User: What chemical problem does this site on an Hsp20 family protein from Thermoproteota pose for a minibinder?

Target: MAFYDIFETLKRELERIRRRIEEELERAILASERLGWSPEGFLEPLYQLYEYPDRYVILVDLAGADTATLDVKVVGDKLVLESRLSREVRYSDIYGTVAGRDVRFHSYRHVLPLPPDADPQNMRVRVHRNKVVEIVIPKK

Starting binder: MTEIEKFLESLIEQLFQASDDEYNQILAENRQELLDAIDDAIEDPNYSEDEFMVEFFKNVKKKIKKGDDLGFLVNIIIRFVLN

Co-folded model of the target and the binder:
């Protein structure tokens, strides 16, 4: 009787732990898919790419960022953009309830392959007051 | 496509095409309509059976009403709804 009750209590605790792990994994997968979240704490920003006859224009919405920390560079054939958020954000700040460990992010990060006719050596970057970042890359 | 999806697609287009002076004005002018769209979405059959999305909508509504950063919240809502 008492031995059997201890066993059933342990089974319930193990099942509770299993559900919590599954919930944490689901949140991490959704954050990764919807926000571009990574374990390093990066968030992928919303962006749009426009092509013109003589240039590319990339608009990146960095709402919530400290744009004084903005870094835009070209590594090989890829544009790399990073900017810290003004404060660390948790998934629970967005979702509202957390059953397990909370997903955290501290910075925007985006890596964008450049078209082969892009001329990144003449890239221009403008940070607008509304925290939209305008990146203009001429064509070769 | 749901009504909140149509609203958000229009909103993101407006925000990306906005001048510096227009961006915050667009957010301010659409704040109440966004709150109303969220209320409608909670009752919409496309979302009402999804506990995750209903809780998400309720939480972001509270944050909008508290006056949290609306630009950031709109960015998050767009990614959860329009993915």
């Amino acid at each position: 009787m008492a031995f059997y009750d201890i066993f059933e209590t342990l089974k319930r605790e193990l099942e509770r732990i299993r559900r919590r792990i599954e919930e944490e994994l689901e949140r991490a997968i959704l954050a990764s898919e919807r926000l571009g979240w990574s374990p390093e704490g990066f968030l992928e920003p919303l962006y749009q790419l426009y092509e013109y006859p003589d240039r590319y224009v990339i608009l990146v919405d960095l709402a919530g960022a400290d744009t004084a920390t903005l870094d835009v560079k070209v590594v090989g054939d890829k544009l790399v953009l990073e900017s810290r958020l003004s404060r660390e954000v948790r998934y629970s700040d967005i979702y509202g309830t957390v059953a397990g460990r909370d997903v955290r992010f501290h910075s925007y990060r985006h890596v964008l392959p450049l078209p082969p006719d892009a001329d990144p050596q003449n890239m221009r970057v403008r940070v607008h007051r509304n925290k939209v970042v305008e990146i203009v890359i001429p064509k070769k | 496509m749901t009504e909140i999806e149509k609203f958000l697609e229009s909103l993101i287009e407006q925000l990306f095409q906005a001048s510096d002076d227009e961006y915050n004005q667009i957010l301010a002018e659409n704040r109440q309509e966004l709150l109303d769209a969220i209320d409608d979405a909670i009752e919409d059959p496309n979302y009402s059976e999804d506990e995750f999305m209903v809780e998400f909508f309720k939480n972001v509504k509270k944050k909008i009403k508290k006056g949290d950063d609306l630009g950031f919240l709109v960015n998050i809502i767009i990614r959860f709804v329009l993915n």

Advisor: The site mixes exposed hydrophobic side chains with charged groups and open backbone, so a binder has to cover the greasy parts without stranding polar atoms. The starting design uses four helices, with its F16, F72 and I76 against nonpolar target surface and its D20 and D21 paired with target R129. All structures and binding outcomes here are computed predictions, not measurements.

User: Taking that design as the template, does I76F favour binding or disfavour it?

Advisor: It is predicted to disfavour it strongly, so the template stays. I76, on helix 4, rests against target L35 and I94, whereas the variant has no reliable placement. A rigid ring may be too bulky among these neighbours.

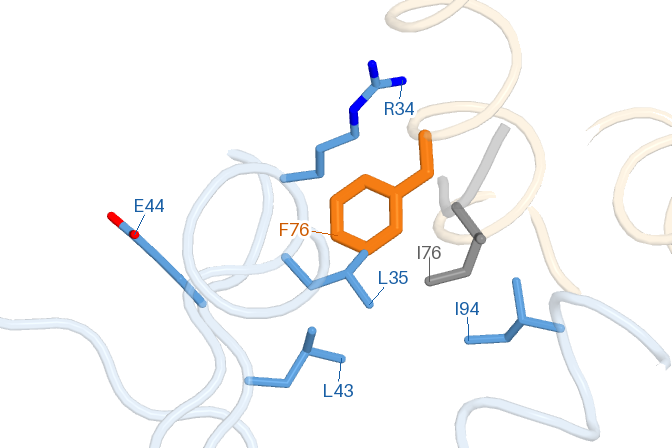
I76F overlaid on the template's pose near target L35, L43 and I94, with the old side chain gray, the new one orange and target residues blue. Dashes in these pictures mark polar contacts in a single prediction; the text counts only contacts that most of the models share.

User: Predict the effect of E13D+F57L on complex formation.

Advisor: Complex formation is predicted to be favoured, and this becomes the template. On helix 1, E13 has no lasting partner, but the shorter D13 hydrogen-bonds to target Q48. Position 57, on helix 3, makes no consistent contact either way. Binder I12 also gains target L46, and binder R79 forms a salt bridge with target E44, though some hydrogen bonds elsewhere lapse. Neither mutation can be credited alone.

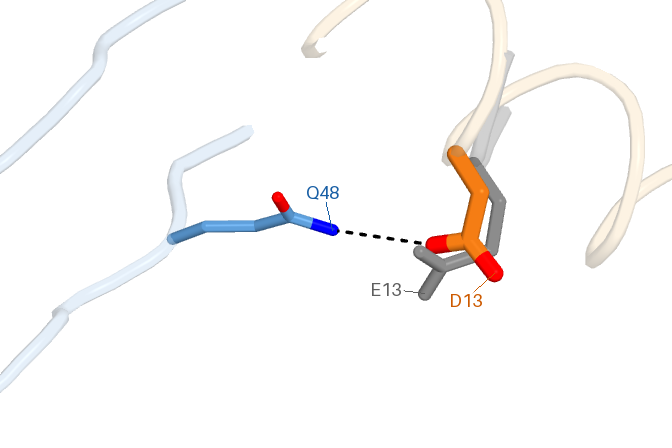
E13D beside target Q48.

User: Does N59R+N75R improve affinity?

Advisor: No, predicted affinity drops sharply. In the template, N59 on helix 3 hydrogen-bonds to the backbone of target I94, and N75 on helix 4 lies against target L46. The variant finds no convincing pose, perhaps because long, charged arginines cannot fit where compact amides sit.

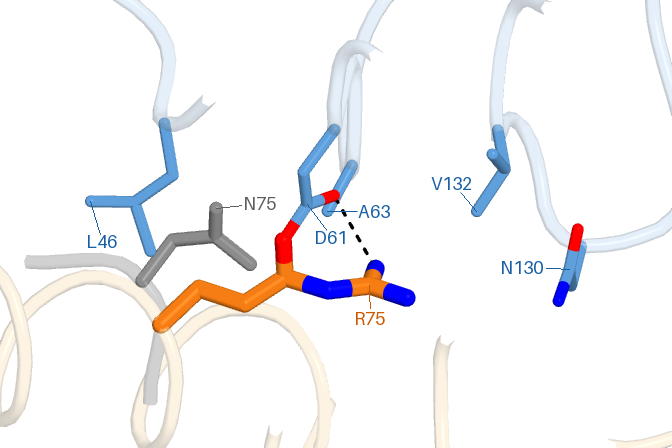
N75R near target L46, D61 and N130.

User: Would the binder bind better or worse after N75K+F80D?

Advisor: Much worse, the prediction says, with no dependable pose. N75 touches target L46, while F80 on helix 4 covers target R34, L35 and Y95. Both mutations put charge against largely nonpolar surface, and the cost of shedding water could count against either.

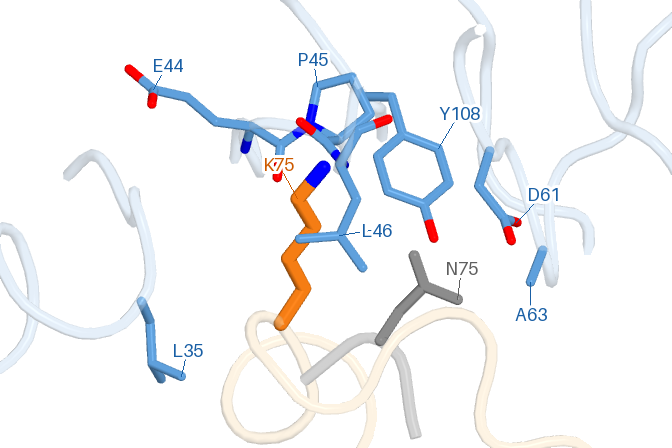
N75K overlaid on the template's pose near target L46, D61 and Y108.

User: What happens to affinity with M53L+F72M?

Advisor: Predicted affinity falls steeply. Position 53, on helix 3, only grazes target R34 before and after. F72, on helix 4, sits against target L43 and V89, whereas M72 keeps V89 and reaches G64, L85 and F105 but leaves L43. A flexible chain may fill this hollow less well than a ring, though M53L could also disturb the binder's own packing.

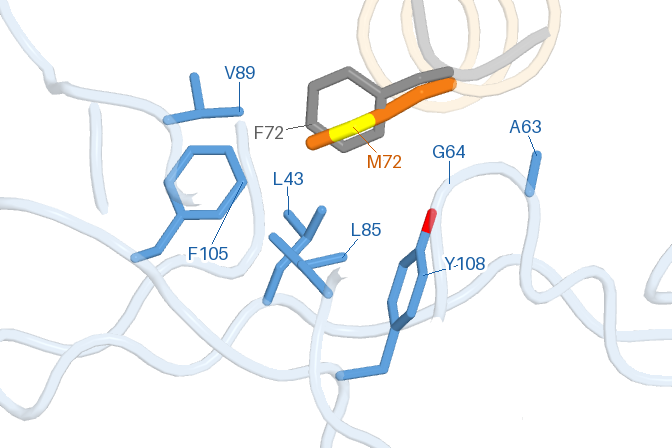
F72M among target L43, L85, V89 and F105.

User: Does F52M+E55S favour binding or disfavour it?

Advisor: Neither, it seems from the prediction, so the template stays. On helix 3, M52 keeps F52's contacts with target A31, R34 and Y95 and adds L30. S55 gives up E55's salt bridge to target R27 and hydrogen bond to T97, but bonds to the backbone of Y95. Either the changes offset each other or this area is tolerant.

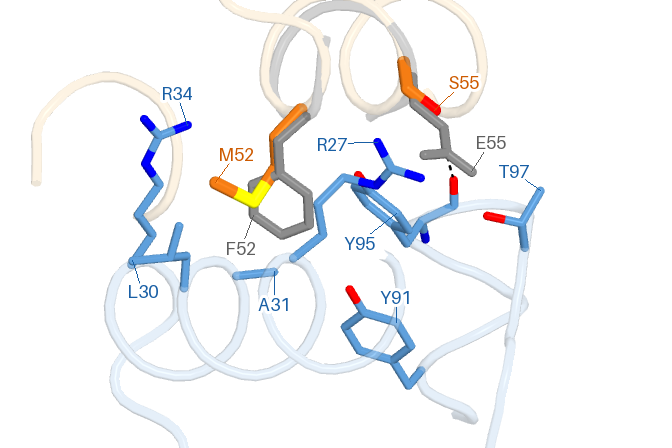
F52M+E55S near target R27, R34, Y95 and T97.

User: What is the prediction for complex formation with N75Q+F80K?

Advisor: It is predicted to be favoured, making this the template. Where N75 merely touches target L46, the longer Q75 hydrogen-bonds to the backbones of target L46 and D61 and the side chains of D61 and Y108. K80 keeps only target L35 of F80's partners. Glutamine's extra reach is an appealing explanation, but the mutations come together and neither is isolated.

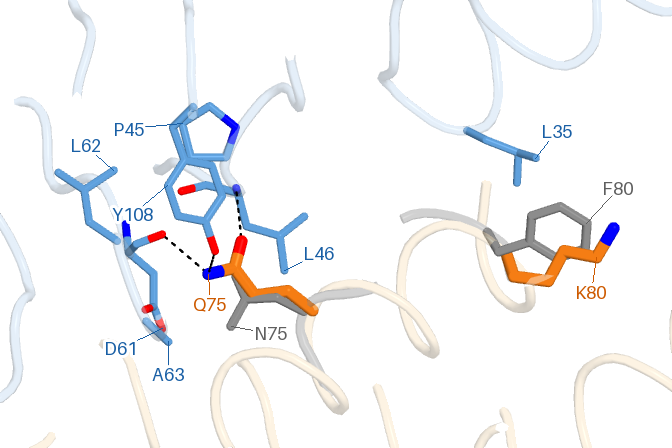
N75Q+F80K with target L35, L46, D61 and Y108.

User: On this template, does I76F improve affinity?

Advisor: Yes, predicted affinity improves, and the mutation is carried forward. I76 here contacts target I94 and Y95, and F76 keeps both while extending to L43 and F105. Binder N59 also gains hydrogen bonds to the backbones of target D93 and I94. The same mutation fares far worse in the starting design, so context matters. Removing the F80 ring, a helical turn away, may make room, but the templates also differ at 13, 57 and 75.

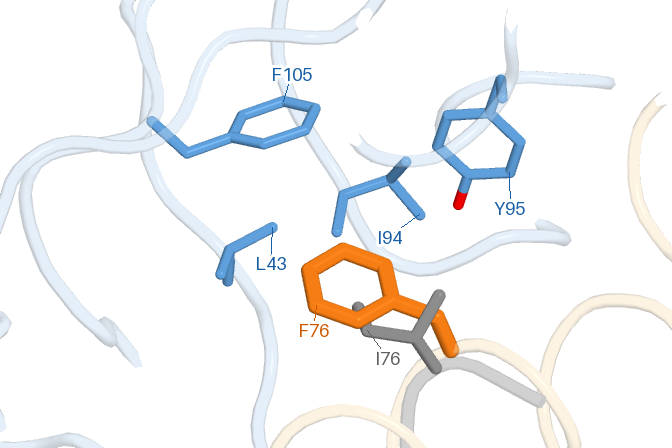
I76F among target L43, I94, Y95 and F105.

User: Is binding better or worse after K63T+K80L?

Advisor: Far worse, according to the model. K63, on helix 3, lies against target D93, and K80 against target L35, but both replacements only brush the surface. Binder N59 also loses its bond to the backbone of target D93. Lysine's length or charge may matter at either position.

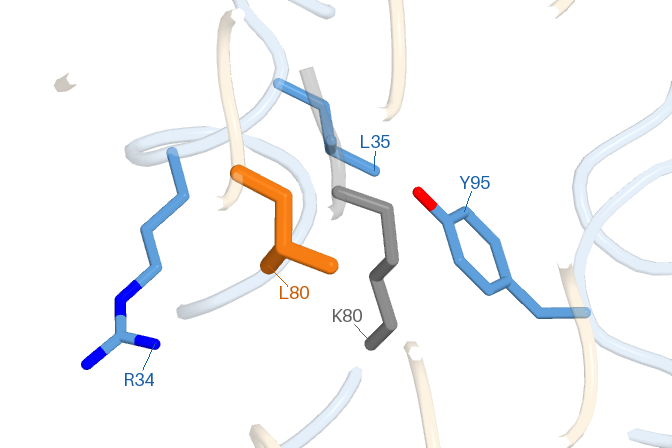
K80L near target R34, L35 and Y95.

User: What happens to affinity when I78M+K80E is introduced?

Advisor: It is predicted to fall heavily, and no trustworthy pose emerges. I78, on helix 4, contacts target L46, and K80 contacts target L35. Both variants with an acid at 80 fare badly, suggesting that negative charge is unwelcome there, although each carries another mutation.

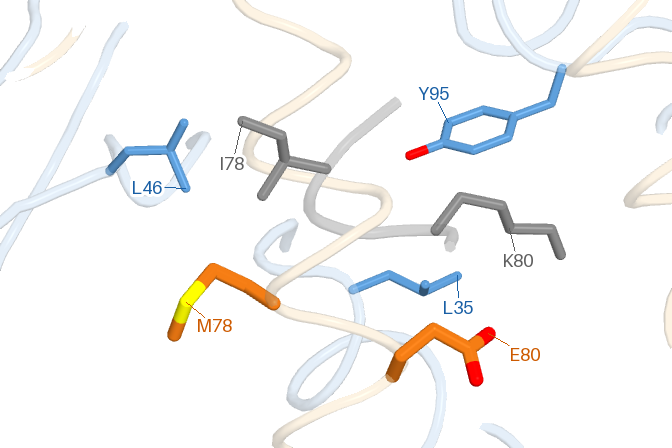
I78M+K80E overlaid on the template's pose near target L35, L46 and Y95.

User: Does E55Q favour binding or disfavour it?

Advisor: Apparently neither in the model, and E55 stays. It hydrogen-bonds to the side chain and backbone of target T97, while Q55 keeps only the contact with target G96. Together with the serine variant, this suggests that those bonds add little, perhaps because water competes for them.

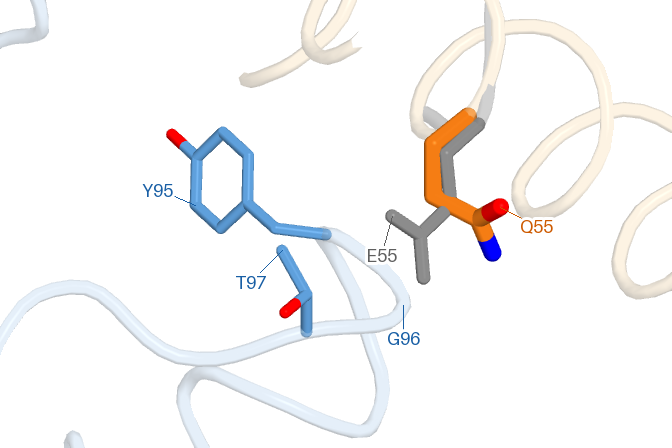
E55Q beside target Y95, G96 and T97.

User: Predict how Q75I affects complex formation.

Advisor: It is predicted to be strongly disfavoured, with no settled pose. Q75 hydrogen-bonds to target D61 and to the backbones of target L46 and D61. Isoleucine cannot make those bonds and branches close to its own backbone, so it probably crowds these polar groups while leaving them unpaired.

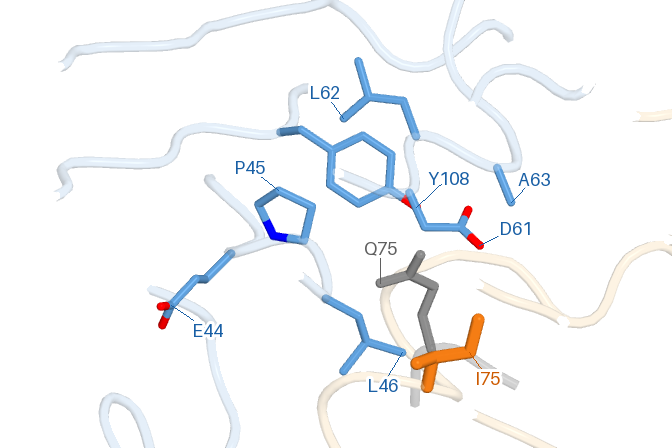
Q75I overlaid on the template's pose near target L46, D61 and Y108.

User: Does Y23W improve affinity?

Advisor: No, computed affinity drops a long way. Y23, on helix 2, hydrogen-bonds to target D61 and nestles against target N130 and V132. The variant cannot be placed reliably, plausibly because tryptophan is wider and lacks the hydroxyl that reaches D61.

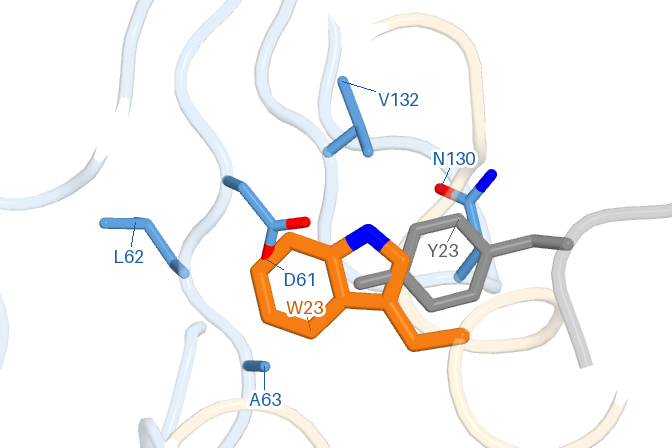
Y23W overlaid on the template's pose near target D61, N130 and V132.

User: Would binding be better or worse after F16L?

Advisor: It is expected to be much worse. F16, on helix 1, spans target L46, Y47 and Q48 on one side and L59, V60 and D61 on the other. L16 retains only the latter stretch, which suggests that bridging them takes a broad ring.

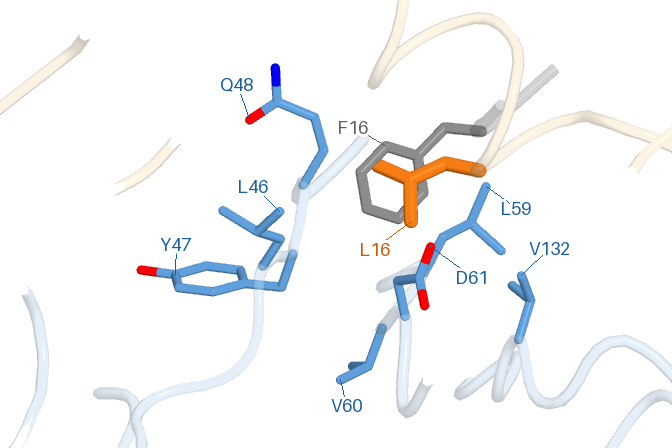
F16L between target L46, Y47, Q48 and L59, V60, D61.

User: What does F56K+V74S do to affinity?

Advisor: Predicted affinity falls sharply, and the pose becomes uncertain. F56, on helix 3, covers target I94 and Y95, a greasy patch that lysine probably suits poorly. V74, on helix 4, hardly reaches target L46, but serine there might weaken the binder's fold.

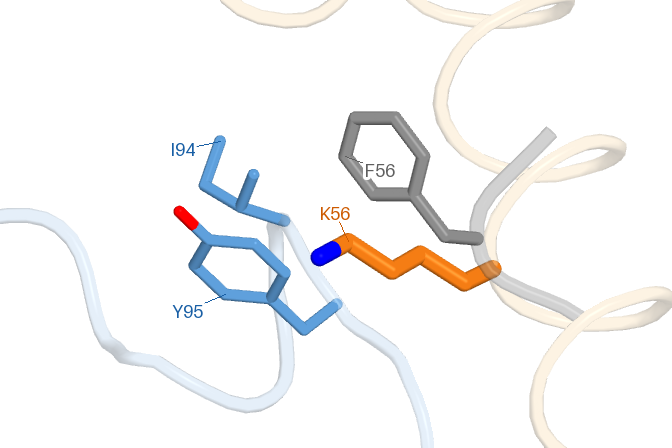
F56K overlaid on the template's pose beside target I94 and Y95.

User: Does D20Y+D69H favour binding or disfavour it?

Advisor: It is predicted to disfavour it heavily, leaving no credible pose. D20, on helix 2, hydrogen-bonds to target H128 and forms a salt bridge with target R129, which tyrosine cannot reproduce. D69, in a loop, only skims target G64, so D20Y is the likelier cause, though it is not isolated.

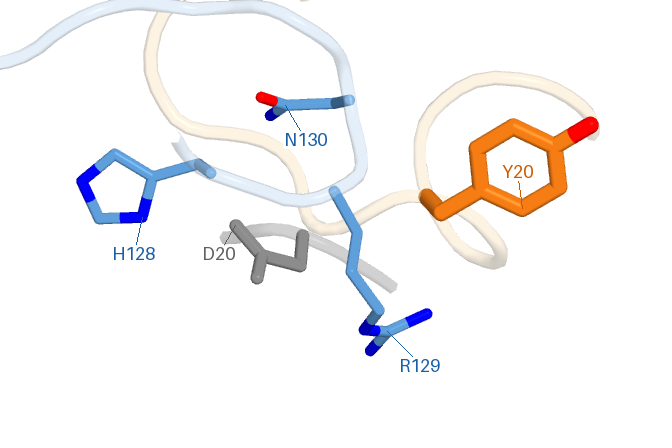
D20Y overlaid on the template's pose near target H128, R129 and N130.

User: Predict the effect of D20T+F76M on complex formation.

Advisor: It is predicted to be greatly disfavoured, and the binder shifts position. T20 still touches target R129 but loses the salt bridge and the bond to H128. M76 keeps only target I94, giving up L43, Y95 and F105. Either loss could account for the result.

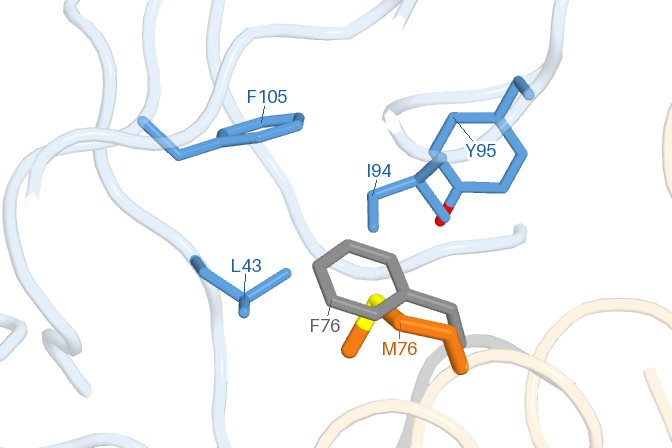
F76M among target L43, I94, Y95 and F105.

User: Does I12M+Q75Y improve affinity?

Advisor: No, predicted affinity drops steeply, with no reliable placement. I12, on helix 1, leans on target L46, as does Q75. Tyrosine seems too large to repeat glutamine's bonds to target L46 and D61, though methionine at 12 may contribute.

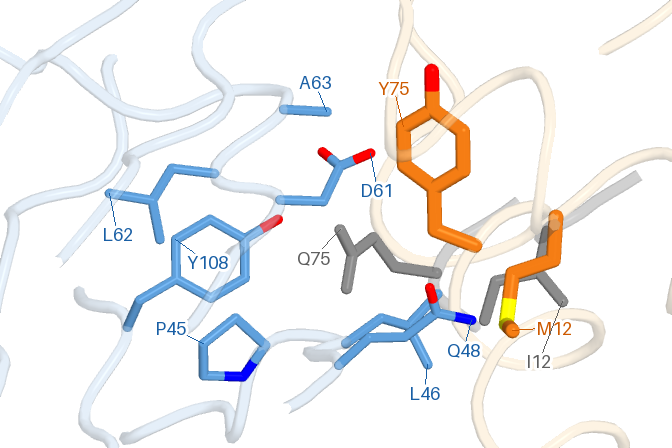
I12M+Q75Y overlaid on the template's pose near target L46, Q48 and D61.

User: Which design comes out best overall?

Advisor: The template carrying E13D+F57L+N75Q+I76F+F80K, which is predicted to bind far better than the start and has a confidently modelled interface.

Final binder: MTEIEKFLESLIDQLFQASDDEYNQILAENRQELLDAIDDAIEDPNYSEDEFMVEFLKNVKKKIKKGDDLGFLVQFIIRKVLN

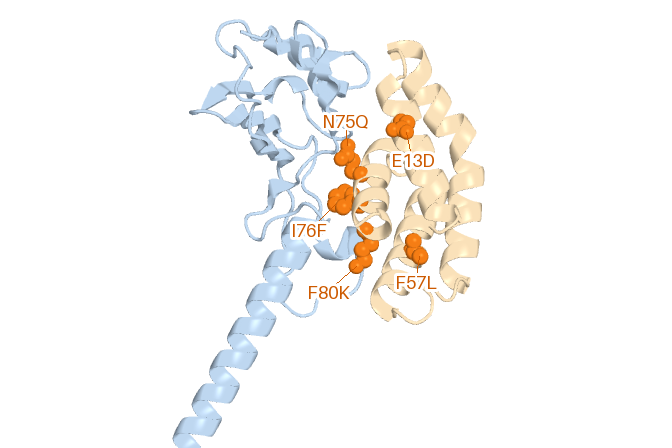
The whole final complex, with the target pale blue, the binder pale orange and side chains that differ from the start as orange spheres.

User: So what does this target want from a binder?

Advisor: The predictions favour aromatic rings on its hydrophobic patches. Binder F16 bridges the target stretches around L46 and L59, F56 covers target I94 and Y95, F72 meets target L43 and V89, and F76 reaches target L43 and F105, provided its surroundings suit it. Single mutations support the rings at 16 and 76, while the evidence for 56 and 72 comes from pairs.

They also favour closely fitted polar groups: binder Q75 and Y23 around target D61, an acid at 20 facing target H128 and R129, and a small amide at 59 against the backbone of target D93 and I94. Lysines at 63 and 80 are worth keeping, on paired evidence, while position 55 and probably 52 allow some freedom.

The predictions argue against leucine at 16, tryptophan at 23 and isoleucine at 75. Less certainly, they count against bulky or positively charged residues at 75, acids at 80, and flexible chains in place of the rings at 56, 72 and 76.